# Side-chain requirements of a nanobody against a Priestia helix-turn-helix protein

A protein surface that mixes hydrocarbon, charge and exposed backbone poses a chemical problem: a binder must displace water from the nonpolar groups while replacing the hydrogen bonds of any polar group it covers. The site considered here, on a helix-turn-helix domain-containing protein from Priestia, is such a surface, built from helices and their adjoining loops. All structures and binding outcomes described here are computed predictions, not experimental measurements.

Target sequence: MPRPSNKRSKLGRFLEKHGYNRKQLGDMANLNRSTVTRLYNDSSYMPSGSTISKVMKALRKLDPSLKAEDFFDV

Starting nanobody sequence: QLQLVESGGGLVQAGGSLRLSCTASGFFASEGWFRQGPGKEREFVASIEILRGRTYYADSVKGRFTISRDNAKNTLYLQMNSLKSEDTAVYYCATQLPYKGRLTRVEDVDYWGKGTRVTVSS

Residues are numbered sequentially along each chain, not by an antibody convention. Each trial makes one or more substitutions in the parent sequence, meaning the best binder design up to that point, and is judged against it.

## The edge and centre of the site

The first trial, R52P, replaces a binder arginine that forms a salt bridge with target Asp63 and a hydrogen bond with Ser65. Grafting it onto the parent sequence greatly loosens the predicted grip. Proline makes neither interaction and only grazes target His18. The lost polar pairing is a likely cause, although proline may also distort the binder's loop.

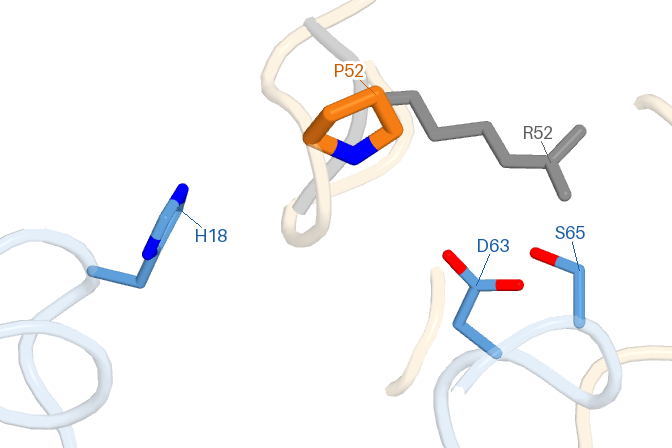
R52P, with the old side chain in gray, the new one in orange, and target His18, Asp63 and Ser65 in blue. Only one of the repeated predictions is pictured each time, with dashes for its possible hydrogen bonds; the text counts only contacts that most of the models share.

F27Y adds a hydroxyl to the binder ring that lies against target Tyr20, Gln24, Met28 and Leu62. The variant is predicted to bind less strongly. Tyr27 keeps only the Gln24 contact, while binder Asn71 loses its hydrogen bond to the target Lys17 backbone and binder Leu97 leaves target Met28. The hydroxyl is plausibly costly to bury here and displaces the ring.

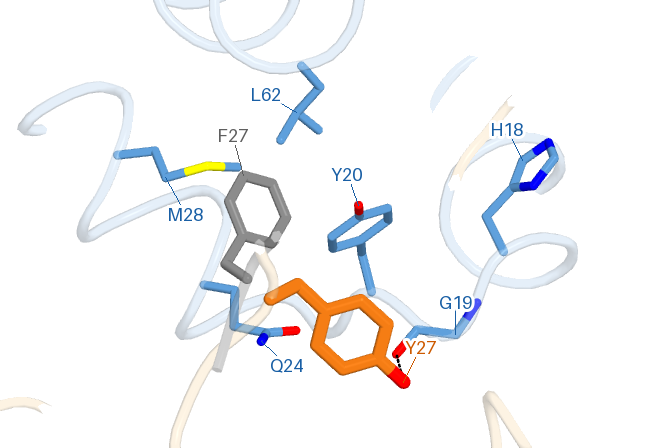
F27Y beside target Tyr20, Gln24, Met28 and Leu62.

I50Y alters binder Ile50, which rests on target Tyr20 and hydrogen-bonds through its backbone to His18. Compared with the parent sequence, it is predicted to reduce affinity sharply. No reliable binding geometry emerges, which suggests that an aromatic ring is too bulky where the backbone approaches the target so closely.

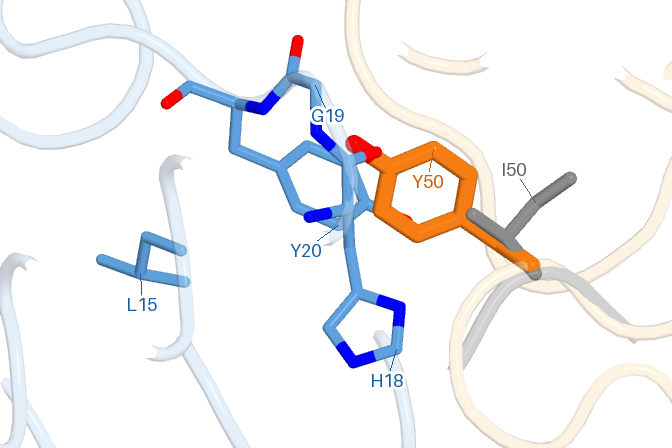
I50Y laid onto the parent pose, near target Leu15, His18, Gly19 and Tyr20.

## The helix end at target Lys61 and Leu62

The next trial combines F27N, L97V and Y99F. Binder Phe27 occupies the patch around target Met28, binder Leu97 touches target Met28 and Lys61, and binder Tyr99 lies on target Pro64 while pairing backbones with Lys61. When the three are modelled together, the complex is strongly destabilized. Its arrangement becomes uncertain, and although losing the ring at position 27 is a reasonable suspect, the effects cannot be separated.

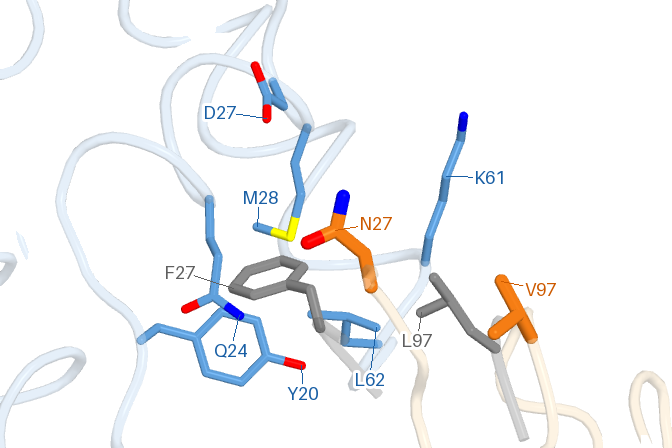
F27N and L97V among target Tyr20, Gln24, Met28, Lys61 and Leu62.

A29L enlarges binder Ala29, which sits against target Leu62. In the prediction, this looks like a long step backward. The nanobody no longer settles in a definite position. Leucine suits a leucine neighbour chemically, so the likelier difficulty is a space that admits little more than a methyl group.

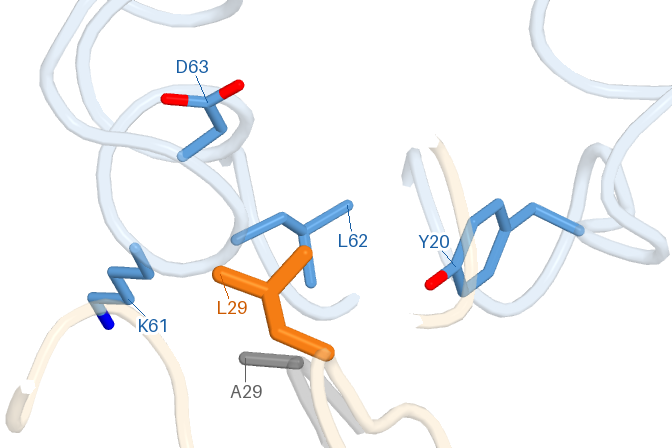
A29L laid onto the parent pose, with target Tyr20, Lys61, Leu62 and Asp63.

Y99T changes the binder tyrosine that covers target Pro64 and bonds to the Lys61 backbone. The predicted result is, in short, much worse, and new contacts cannot be assigned with confidence. Threonine offers the same backbone groups, but its short, branched side chain may cover the proline poorly or shift the loop out of register.

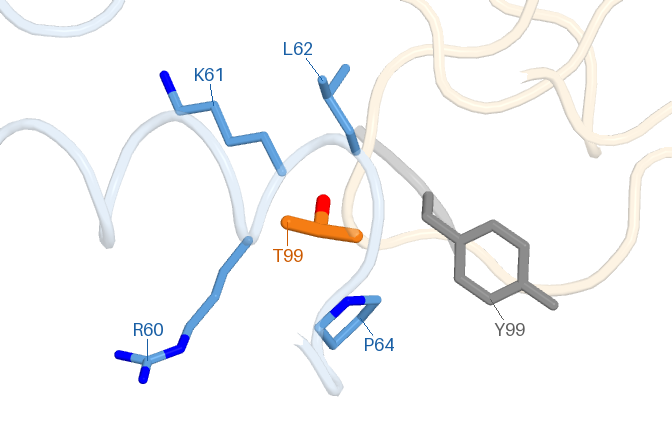
Y99T laid onto the parent pose, with target Arg60, Lys61, Leu62 and Pro64.

## The aromatic face around target Tyr20

L51N puts an amide in place of binder Leu51, which nestles among target Phe14, His18, Tyr20 and Leu62. Introducing it into the parent sequence severely weakens the computed hold on the target. No dependable pose remains. Asparagine is not much smaller than leucine, so the loss probably reflects polarity in a hollow lined with rings and hydrocarbon.

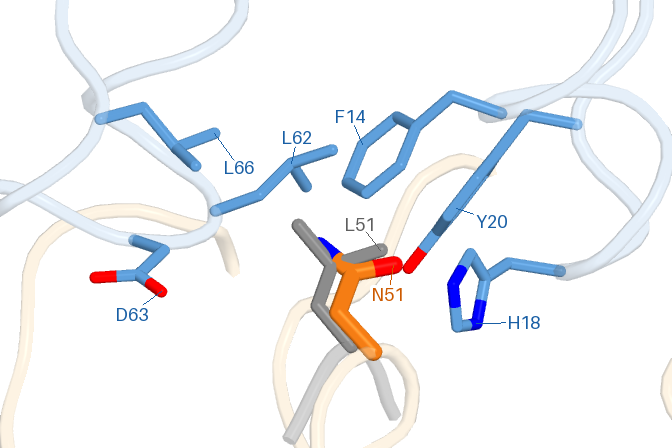
L51N laid onto the parent pose, facing target Phe14, His18, Tyr20 and Leu62.

I50W places an indole where binder Ile50 meets target His18 and Tyr20. This variant is expected to bind far less strongly, and its placement is unresolved. As with tyrosine at this position, crowding seems to outweigh any benefit from bringing aromatic rings together.

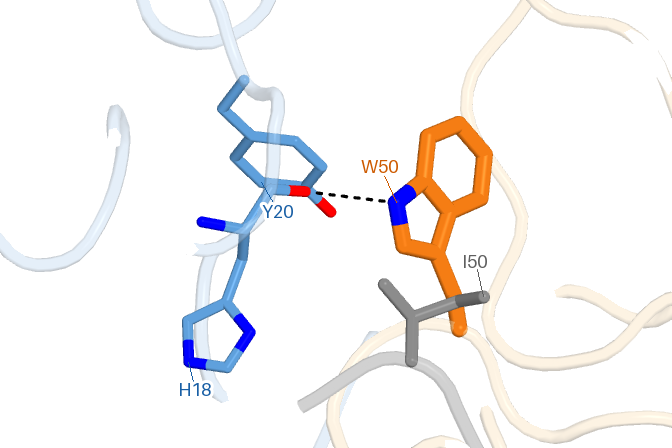
I50W next to target His18 and Tyr20.

F28Y adds a hydroxyl to binder Phe28, whose backbone hydrogen-bonds to target Tyr20. Relative to the parent sequence, it is predicted to enhance affinity, and it is carried forward. Tyr28 keeps the same backbone bond and gains no evident partner, so the contacts do not explain the improvement.

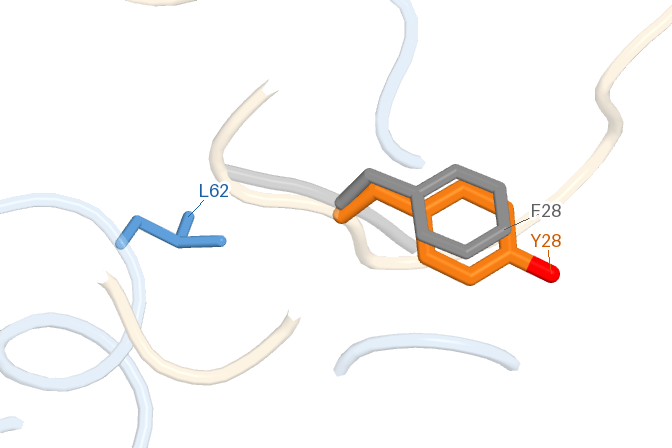
F28Y shown with target Leu62.

## The binder loops across the site

G26K, L51M and L97Y are tried together. In the new parent sequence, binder Gly26 only brushes target Tyr20 and Gln24, binder Leu51 fills the hollow beside target Phe14, and binder Leu97 meets target Met28 and Lys61. The modelled complex is greatly destabilized and has no well-defined geometry. Each replacement is longer than the original, so crowding is possible, but no single one can be blamed.

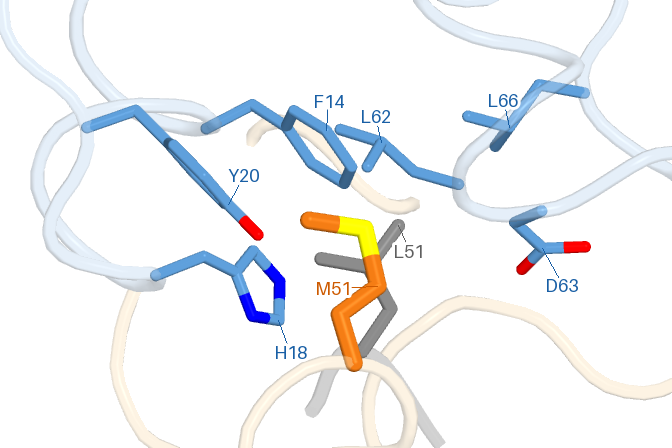
L51M among target Phe14, His18, Tyr20 and Leu62.

Another combination is R52T, P98L and Y99L. Binder Arg52 pairs with target Asp63, while binder Pro98 touches target Lys61 and binder Tyr99 engages both Lys61 and Pro64. The computed result looks like a major setback, with no trustworthy placement of the nanobody. A charge, a backbone constraint and an aromatic surface disappear at once, and any of them could matter.

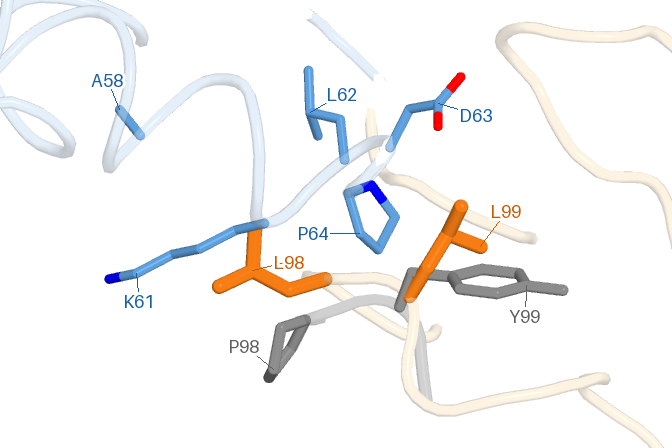
P98L and Y99L laid onto the parent pose, near target Ala58, Lys61, Leu62 and Pro64.

G26L, L51Q and Y99R alter the binder's glancing contact with target Tyr20 and Gln24, its leucine beside target Phe14, and its ring on target Pro64, respectively. The prediction is, put briefly, far worse, and leaves the interface undetermined. Glutamine at position 51 may share the polarity problem of asparagine, though this trial does not isolate it.

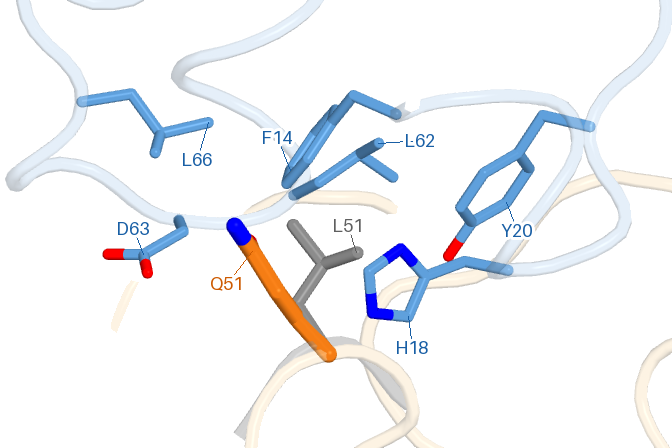
L51Q laid onto the parent pose, with target Phe14, His18, Tyr20 and Leu62.

## The nonpolar surfaces around target Leu62

F27Y is now tested alongside binder Tyr28, a setting in which Phe27 touches target Tyr20, Gln24, Leu25, Met28, Ala58 and Leu62. Grafting it onto this parent sequence greatly loosens the predicted grip. Tyrosine lies against target Gln24, Asp27 and Met28, having left Tyr20, Ala58 and the leucines. The shift again suggests that the pocket does not accommodate a hydroxyl at the ring's tip.

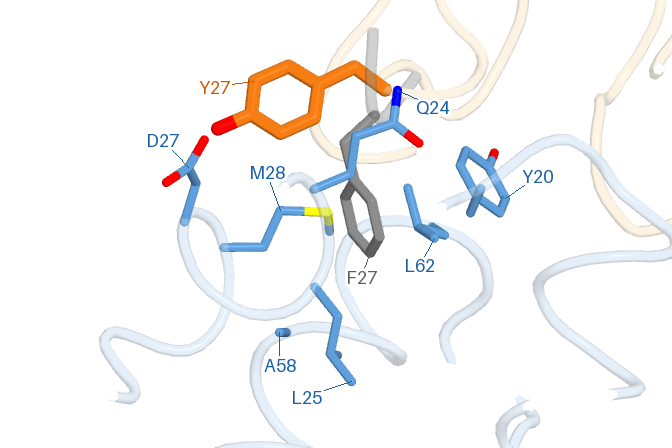
F27Y with target Tyr20, Gln24, Leu25, Asp27, Met28, Ala58 and Leu62.

A29L is likewise tested in the Tyr28 background, where binder Ala29 still abuts target Leu62. The variant is expected to bind much less strongly. Once more no convincing pose is found, consistent with a shortage of space that the neighbouring substitution does not relieve.

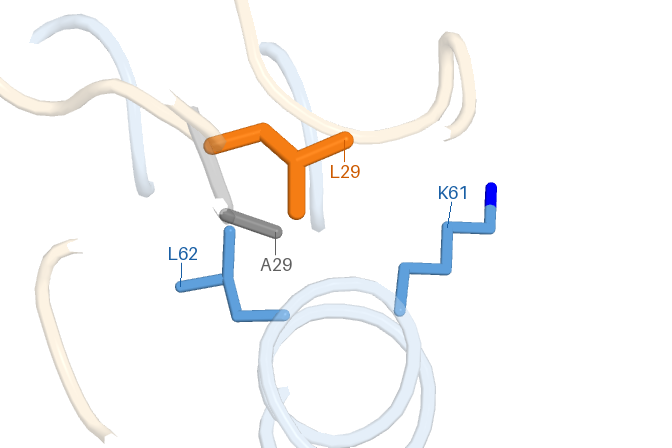
A29L beside target Lys61 and Leu62.

L51I, K100S and T104S come as a group. Binder Leu51 contacts target Phe14, His18, Tyr20 and Leu62, whereas binder Lys100 and Thr104 have no persistent target partner. Compared with the parent sequence, the group is predicted to enhance affinity, and all three substitutions are retained. Ile51 keeps the same neighbours, neither serine steadily engages the target, and binder Arg52 regains a hydrogen bond to target Ser65 that is absent after F28Y. Isoleucine's branching may seat this loop better, but indirect effects of the serines cannot be excluded.

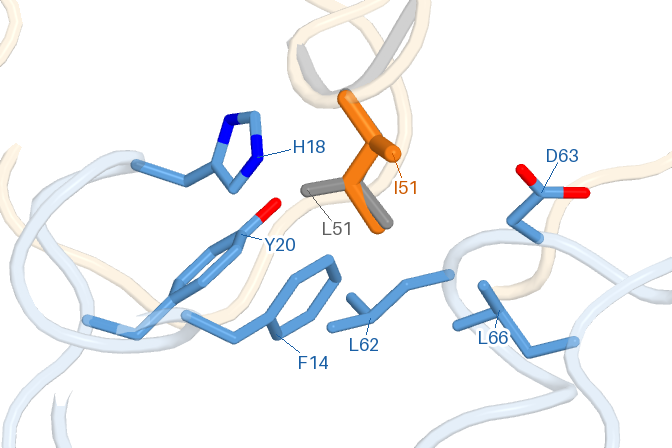
L51I among target Phe14, His18, Tyr20, Leu62 and Asp63.

F27W enlarges the binder ring that now contacts target Tyr20, Gln24, Leu25, Met28 and Leu62. When it is modelled, the complex is stabilized, and Trp27 joins the parent sequence. The indole keeps those contacts, reaches target Leu15, Ala58 and Leu59, and hydrogen-bonds to the Ala58 backbone. Binder Ser25 also gains a hydrogen bond to target Gln24. The pocket thus appears to have room for a larger ring, which argues against size as the trouble with tyrosine. Tryptophan probably benefits from burying more nonpolar surface while placing its polar NH where a backbone carbonyl can satisfy it.

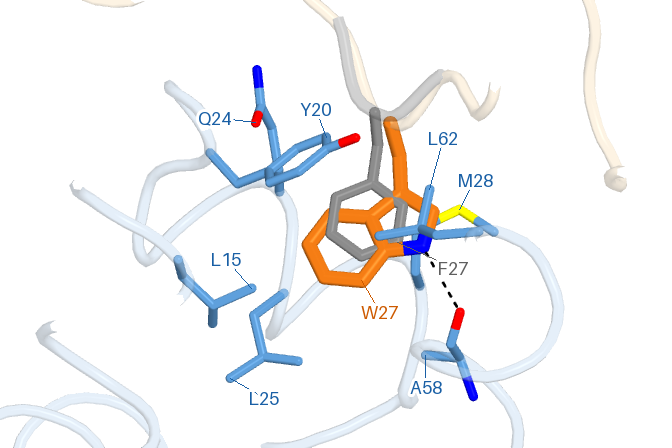
F27W among target Leu15, Tyr20, Gln24, Leu25, Met28, Ala58 and Leu62.

## The contacts beside target His18 and Tyr20

I51V removes one carbon from binder Ile51, which in this parent sequence touches target Phe14, His18 and Leu62. The prediction looks like an even trade, and isoleucine stays. Valine keeps target Phe14 and meets Asp63 in place of the others. The position seems to tolerate a smaller side chain when it remains branched and nonpolar.

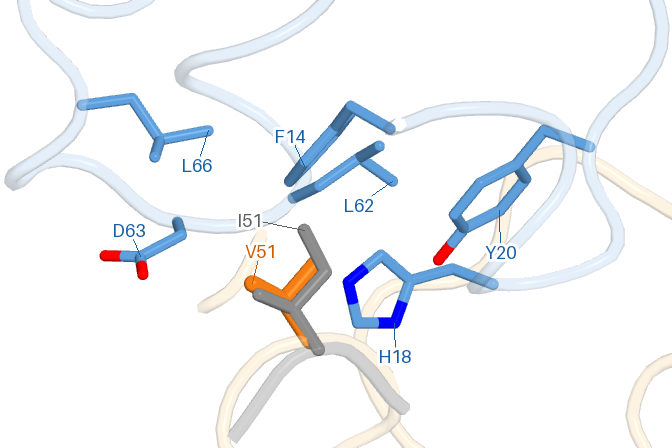
I51V with target Phe14, His18, Leu62 and Asp63.

I50V similarly shortens binder Ile50, which lies on target Tyr20 with its backbone bonded to His18. In a word, the predicted effect is neutral, and the parent sequence is kept. Valine preserves both interactions, and binder Arg69 adds a hydrogen bond to the target His18 backbone without clear benefit. Isoleucine's extra carbon therefore appears dispensable.

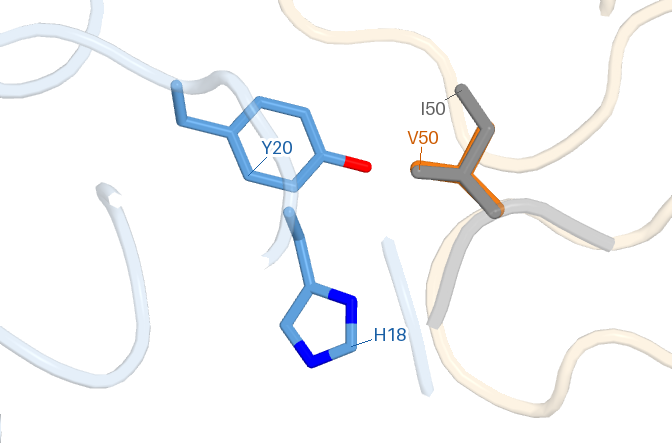
I50V next to target His18 and Tyr20.

Y28F removes the hydroxyl from binder Tyr28, whose backbone bonds to target Tyr20. Placing it in the parent sequence leaves the predicted grip about the same, so tyrosine remains. Phenylalanine keeps the backbone bond. The earlier advantage of tyrosine may depend on the surrounding sequence, as it is not apparent here.

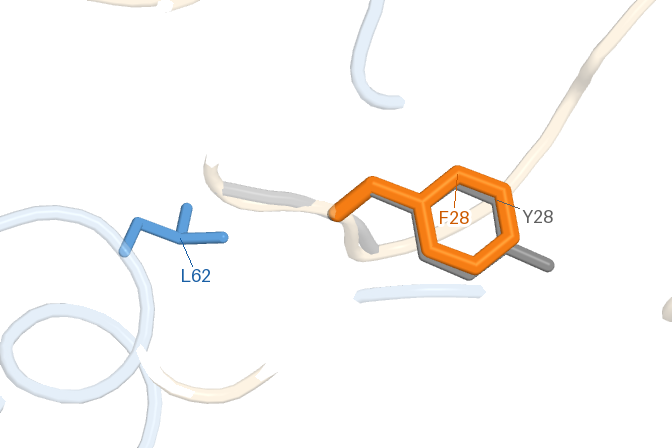
Y28F shown with target Leu62.

## The interface as a whole

The best design of the series carries F27W, F28Y, L51I, K100S and T104S. It is predicted to bind far better than the starting nanobody, and its interface is modelled with confidence.

Final nanobody sequence: QLQLVESGGGLVQAGGSLRLSCTASGWYASEGWFRQGPGKEREFVASIEIIRGRTYYADSVKGRFTISRDNAKNTLYLQMNSLKSEDTAVYYCATQLPYSGRLSRVEDVDYWGKGTRVTVSS

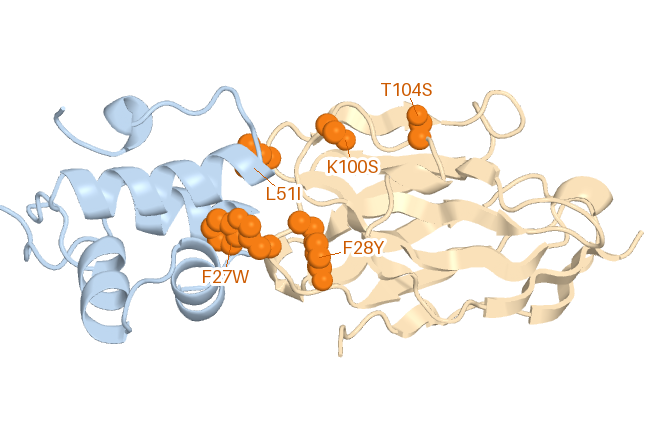
The whole final complex, with the target in pale blue, the binder in pale orange, and side chains that differ from the start as orange spheres.

The predictions favor an interface built on two nonpolar anchors. Binder position 27 does best with tryptophan, which fills the pocket between the target's helices and bonds to the Ala58 backbone. Binder position 51 suits a branched aliphatic residue against target Phe14, with isoleucine and valine about equal. Beside these anchors, compact side chains are preferred: alanine at binder position 29, and isoleucine or valine at 50. Binder position 28 makes its contact through the backbone and accepts tyrosine or phenylalanine in the final design.

At the rim, the predictions favor keeping binder Arg52 opposite target Asp63 and Ser65, and binder Tyr99 over target Pro64. Binder Leu97 and Pro98 rest on target Lys61, but change only in combinations, so their individual requirements remain open. The substitutions to avoid in the binder are tyrosine at 27, leucine at 29, large aromatic rings at 50, a polar amide at 51, proline at 52 and threonine at 99. Overall, the modelled site rewards added bulk where there is room for it, and buried polarity where a hydrogen-bonding partner is in reach.